# Side-chain swaps in a minibinder against a dioxygenase ferredoxin

The target was the ferredoxin subunit of the bifunctional 3-phenylpropionate/cinnamic acid dioxygenase from Actinomycetes.

Target sequence: MSYRVGPADQLPEGEGLLVEAKDSGAAEDIAVFHAEDGNFYALADECTHEVASLSEGWVEGCEIECPMHAASFDLRTGKALCLPATVDARTYKVDVVDGNLELDI

Starting binder: ESERERAKRLLRELAKKVPRKALRARRGSDKGDVAYYSLLFLRRRLYKNYGVDASFDLVRSIFEELVASGYVRRLFERDGLVIAEILARFAR

Co-folded model of the target and the binder:
Amino acid sequence: MSYRVGPADQLPEGEGLLVEAKDSGAAEDIAVFHAEDGNFYALADECTHEVASLSEGWVEGCEIECPMHAASFDLRTGKALCLPATVDARTYKVDVVDGNLELDI
Amino acid sequence: ESERERAKRLLRELAKKVPRKALRARRGSDKGDVAYYSLLFLRRRLYKNYGVDASFDLVRSIFEELVASGYVRRLFERDGLVIAEILARFAR
């Protein structure tokens, strides 16, 4: 199922955006990021290490650093990259279609 | 500009990085208009982004001042971390 998030140009490079489950119909909140490689990536918003929002973290390259314990994840694969994170984040497909971000949920 | 004032100014700049909401403000729950940042994370970003190596005690002192002034909603401890609770619109 495809969910239209909004115009891609409203999410600057290096920033994250929260897509709430109540709006998308997905089972969980999803964070969408504009990575420094110019691509967009989507992960489950809740950090697998602790109760924290990844959309509020720090994007550096194709990595997202959680704003609590500074755990980090690869935006492309969801893989946990350093302690204390040990469980990978769930990924979602996101594309730009006619200038809009579209999530595959 | 003193070390403390420089660190305070830069920490406020870091706090302005509040996620944009695509459609609506969050529902007023734990994830609503409130952002959570540990002082560990903010100290680390202060160094990585600006080259400022402020002590944890200095960073904490700054945030205690920001709470007292109403700029930060509160500080609390969880899992050995000191966490700042910041209203999203306050961090702009």

Every structure and every effect on binding below was computed, not measured.

## Trial 1: K17->H/S38->W/D79->Q

The swaps fell in the binder's first helix, first strand and a loop, respectively. The starting design could not be placed reliably on the target, so the old residues had no known partners. This variant's predicted affinity sank below that of the start, which was kept. Its placement was also uncertain, leaving no contacts to explain the drop.

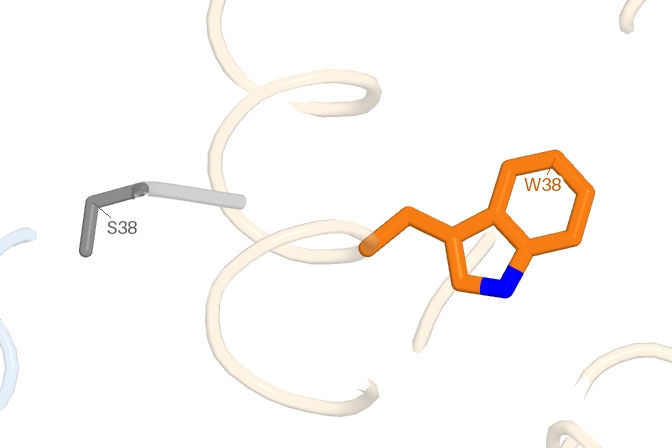
Binder swap S38->W, with the old side chain gray and the new one orange; target residues, blue in close-ups, are too distant to appear here. Only one of the repeated predictions is pictured each time, with dashes for its possible hydrogen bonds; the text follows the consensus of the predictions, so the two can differ.

## Trial 2: A35->N/S38->T

Both swaps enlarged residues in the binder's first strand, neither with an assignable contact. They compromised predicted affinity and were dropped. The binding mode stayed unresolved, as did the cause.

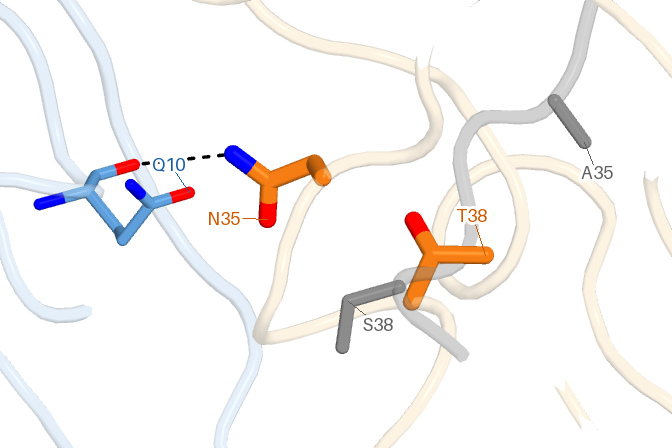
Binder swaps A35->N/S38->T, with target Q10.

## Trial 3: N49->F

Binder N49, in the second helix and without a known partner, traded its amide for an aromatic ring. Given this swap, the binder was expected to bind worse than the start, so asparagine stayed. The added hydrophobic surface produced no dependable docking.

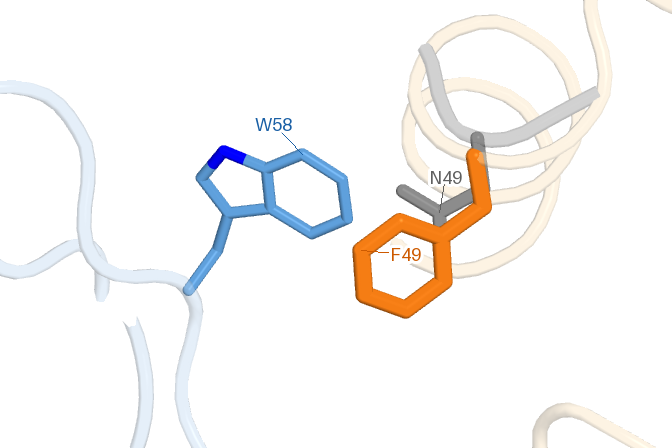
Binder swap N49->F, with target W58.

## Trial 4: L14->Q

Binder L14, in the first helix, also had no established contacts. The glutamine variant's modelled affinity fell below that of the start, and it was discarded. Its placement remained uncertain, though a polar side chain may have weakened the binder's own packing.

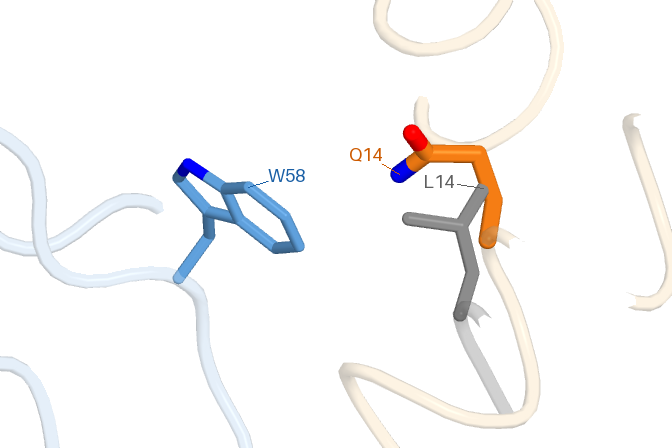
Binder swap L14->Q, with target W58.

## Trial 5: L46->F

Binder L46, in the second helix and with no known partner, became a larger aromatic residue. The swap boosted predicted affinity, making this the best design so far. The binder now settled into a defined position, yet F46 made no consistent target contact. It may have acted indirectly, by bracing the helix that presented binder F41, R45 and N49 to target W58.

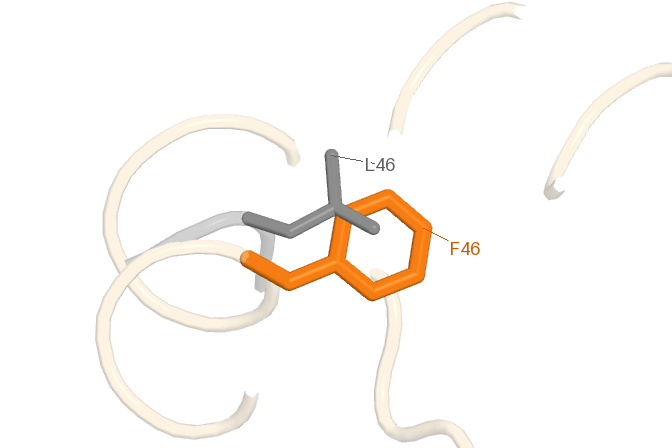
Binder swap L46->F, with no target residue near enough to show.

## Trial 6: K21->M/A22->R/R45->S

In the binder's first helix, K21 hydrogen-bonded to the backbone of target G14 and lay against W58, while A22 rested on target E56. Binder R45, in the second helix, touched target W58 and formed salt bridges with E60 and E65. With these swaps, the binder was predicted to bind far worse than the best design so far, and they were dropped. It no longer docked reliably. Losing two basic residues at an acidic surface was a plausible cause, but no swap was tested alone.

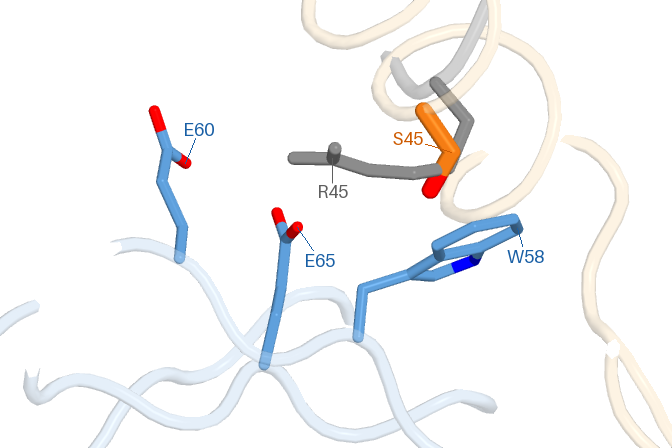
Binder swap R45->S, with target W58, E60 and E65.

## Trial 7: A25->S

Binder A25, in the first helix, shared a backbone hydrogen bond with target L18 and sat against S55. The serine variant's computed affinity dropped below the best design so far, so alanine stayed. The binding mode became uncertain. Serine can make the same backbone bond, which suggested that its hydroxyl was too bulky or too costly to bury where the chains came so close.

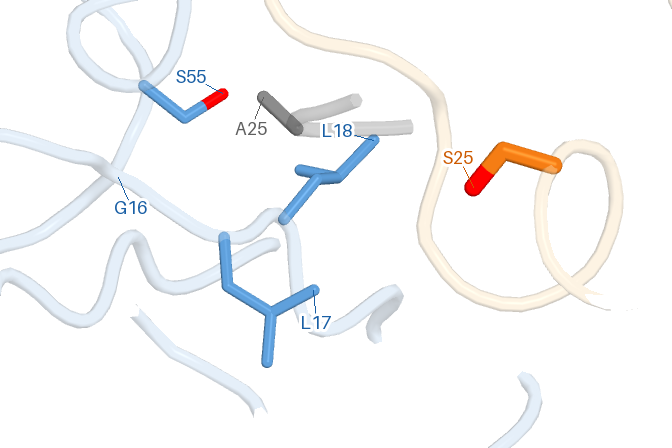
Binder swap A25->S, overlaid on the earlier complex, with target G16, L17, L18 and S55.

## Trial 8: A25->E/N49->D

Acids replaced binder A25, which met target L18 and S55, and binder N49, which leaned on target W58. The pair severely compromised predicted affinity and was rejected. No trustworthy placement remained. Glutamate may have crowded the backbone contact, and either new charge could have been repelled by the acidic target.

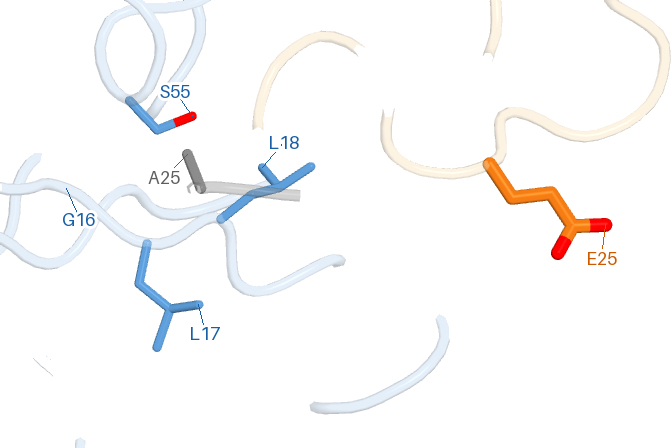
Binder swap A25->E, overlaid on the earlier complex, with target G16, L17, L18 and S55.

## Trial 9: V18->I/K31->G

Binder V18, in the first helix, pressed against target W58, and binder loop residue K31 grazed target L18. Given both swaps, the binder was expected to bind worse, and neither was kept. Its position became unclear. Extra bulk beside target W58 or a floppier binder loop could each have been responsible.

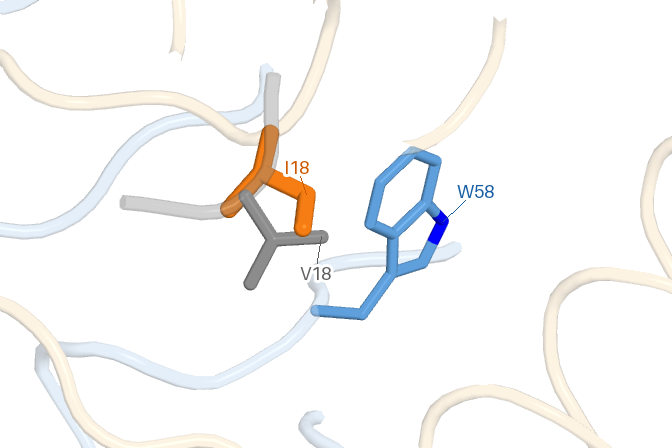
Binder swap V18->I, with target W58.

## Trial 10: K21->R/A25->S/F41->Y

Binder K21 contacted target G14 and W58, and binder A25 met target L18 and S55. Binder F41, in the second helix, nestled among target W58, E65, C66 and P67. The variant's predicted affinity sank below the best design so far, and it was set aside. It lacked a reliable binding mode. Since A25->S had been unfavorable alone, the result said little about the other two swaps.

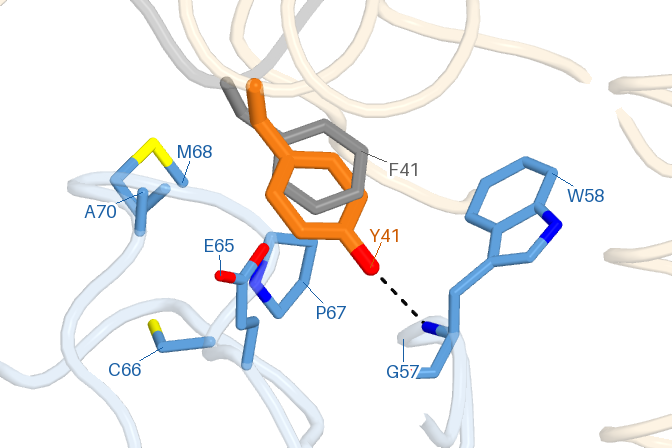
Binder swap F41->Y, with nearby target residues including W58, E65, C66 and P67.

## Trial 11: K21->P/A25->M/F41->H

The same binder positions changed again: K21 beside target G14 and W58, A25 beside target L18 and S55, and F41 on the target patch around P67. These swaps sharply reduced modelled affinity and were dropped. Docking was again unresolved. Proline could have distorted the helix, methionine overfilled a tight spot, or histidine weakened hydrophobic packing.

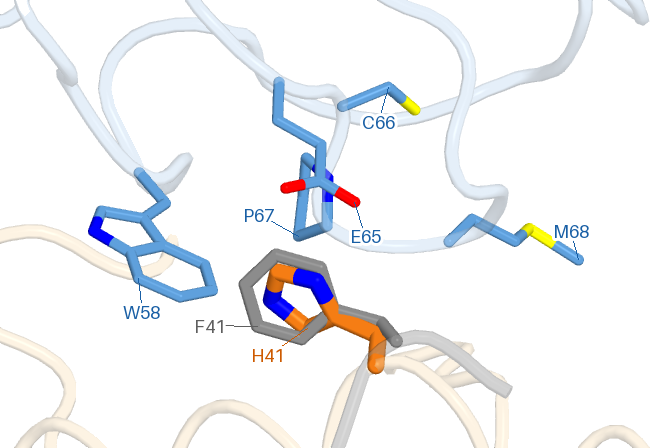
Binder swap F41->H, with target W58, E65, C66, P67 and M68.

## Trial 12: F63->I/I83->V/A88->L

Binder I83, in the third strand, lay against target M68. Binder F63, in the third helix, and A88, in a loop, had no lasting target contacts. With all three swapped, the binder was predicted to bind better and became the best design so far. Binder V83 still touched target M68, I63 and L88 stayed off the interface, and binder K21 gained a salt bridge to target E15. Repacking may have adjusted the fit, though no single swap could be credited.

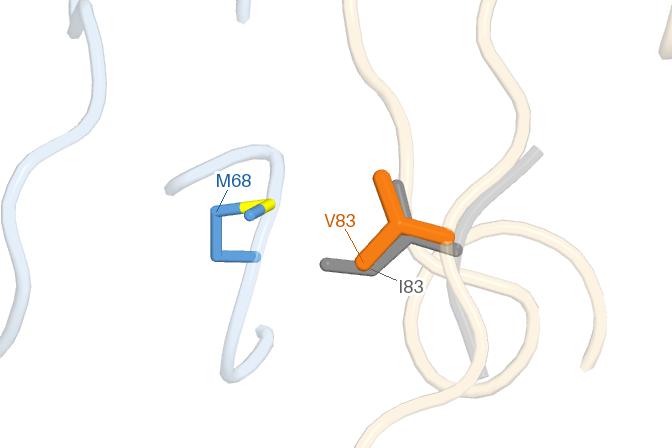
Binder swap I83->V, with target M68.

## Trial 13: P19->A/L40->I

Binder P19, in the first helix, had no persistent target contact, while L40, in the second, rested on target H69. The variant's predicted affinity rose far above the best design so far, and both swaps were carried forward. Binder A19 remained off the interface, and I40 only brushed target H69 and A70, but binder S38 gained a hydrogen bond to the backbone of target P67. Removing proline may have steadied the first helix, or isoleucine may have let the neighboring strand sit closer.

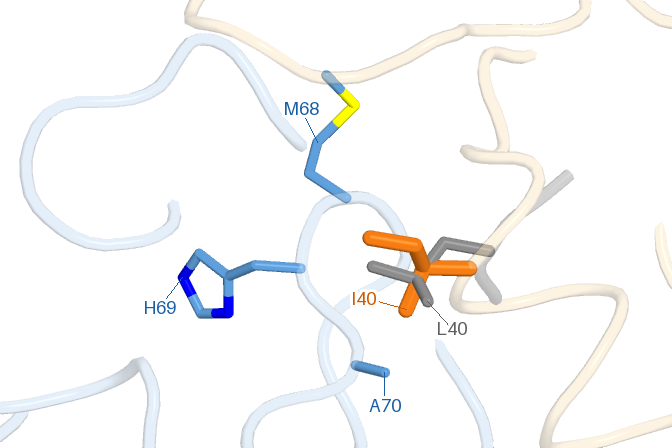
Binder swap L40->I, with target M68, H69 and A70.

## Trial 14: Y36->R/L87->F

Binder Y36, in the first strand, lightly touched target P67, and binder L87, in the third, had no regular target partner. The swaps left computed affinity about unchanged and were not adopted. Binder R36 skimmed target V51, P67 and M68, and binder R44 picked up contact with target A70. These contacts were probably too peripheral to matter much.

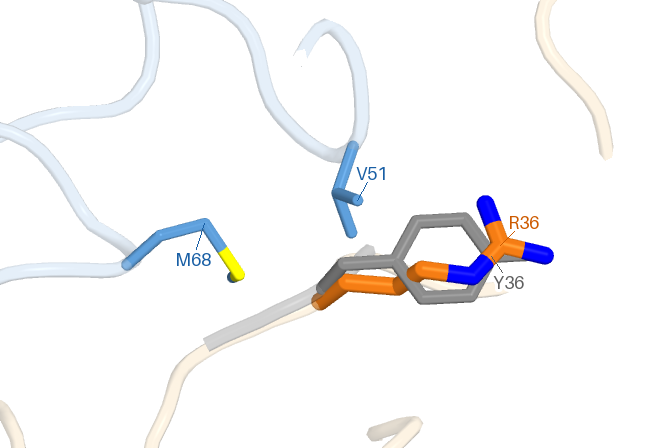
Binder swap Y36->R, with target V51 and M68.

## Trial 15: F41->M

Binder F41 by now sat among target W58, E65, C66, P67 and A70. Given methionine there, the binder was expected to bind worse, so phenylalanine stayed. M41 kept target E65, P67 and A70 and reached M68 and H69, but lost W58 and C66. Binder K48 gained a salt bridge to target E65, while binder K21 lost its bridge to target E15, and binder Y37 lost its hydrogen bond and packing with target E56. The rigid ring apparently held the wider interface in register better than a flexible chain could.

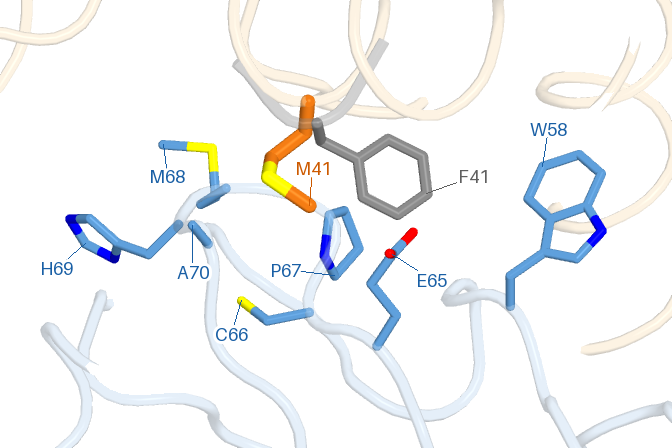
Binder swap F41->M, with target W58, E65, C66, P67, M68, H69 and A70.

## Trial 16: L14->M/K21->D

Binder L14 made glancing contact with target W58, while binder K21 engaged the target's G14 backbone, E15 carboxylate and W58 ring. The swaps greatly compromised predicted affinity and were discarded. Binder M14 made no stable target contact, and D21 kept only a faint touch on target W58. The charge reversal seemed the likelier cause, since aspartate is short and would repel target E15, but it was not tested separately.

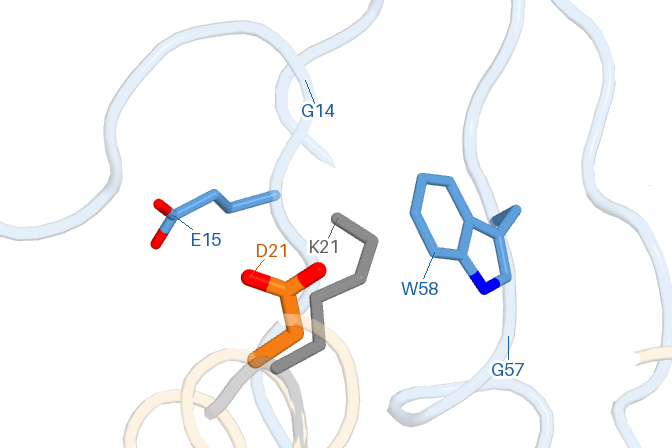
Binder swap K21->D, with target G14, E15, G57 and W58.

## Trial 17: K31->H/A35->H

Binder K31 now lay against target L18 and E20 and formed salt bridges with E20 and D29. Binder A35 only just reached target E56. The variant's modelled affinity fell below the best design so far, and it was not kept. Binder H35 hydrogen-bonded to and rested against target E56, but binder H31 disengaged, and binder S29 lost its hydrogen bond to target E20. The new strand contact probably could not repay the loss of the loop's attachment.

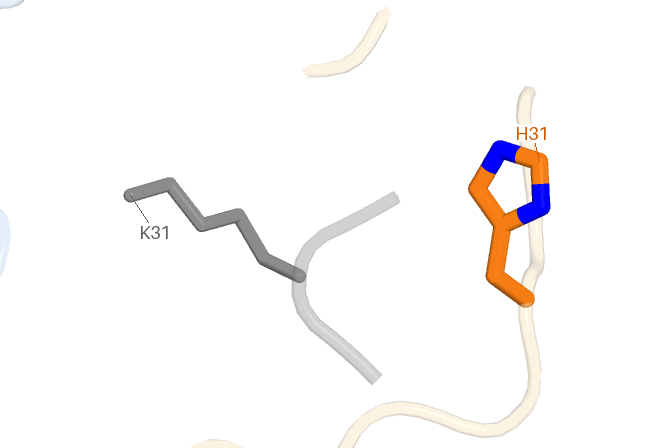
Binder swap K31->H, with no target residue close enough to appear.

## What the predictions favored

The overall best design came from trial 13 and carried P19->A/L40->I/L46->F/F63->I/I83->V/A88->L. It had a confidently modelled interface and was predicted to bind far better than the start.

Final binder: ESERERAKRLLRELAKKVARKALRARRGSDKGDVAYYSLIFLRRRFYKNYGVDASFDLVRSIIEELVASGYVRRLFERDGLVVAEILLRFAR

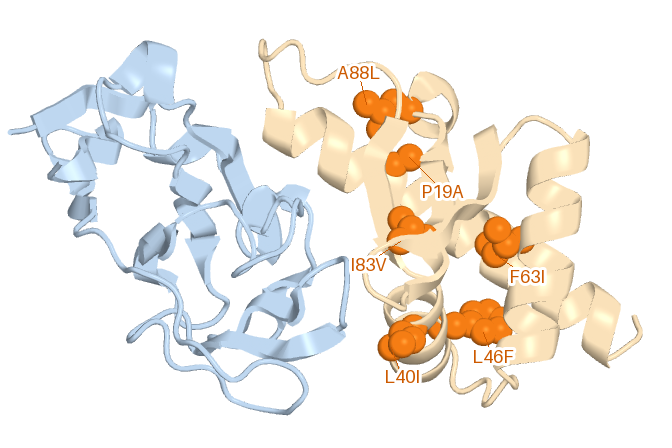
The final complex, with the target pale blue, the binder pale orange and side chains that differ from the start as orange spheres.

The predictions favored a binder that surrounded target W58 with its own V18, K21, F41, R45 and N49, with phenylalanine preferred over methionine at position 41. Nearby, binder S38 hydrogen-bonded to the backbone of target P67 and M68, and the aliphatic binder residues L81 and V83 covered target M68. A small, nonpolar alanine suited binder position 25, where the backbones met.

Around this center, the models favored long basic side chains facing the target's acids. Binder K21 and R24 paired with target E15, R26 with target E56, K31 with target E20 and D29, and R44, R45 and K48 with the target's E60 and E65 patch.

The predicted gains came from hydrophobic swaps outside the interface or at its edge, perhaps by supporting the contact residues. The clearest things to avoid were enlarging binder A25 and giving up the ring of F41. Removing the positive charge at binder K21, K31 or R45 also looked unfavorable, though that evidence came only from combined swaps.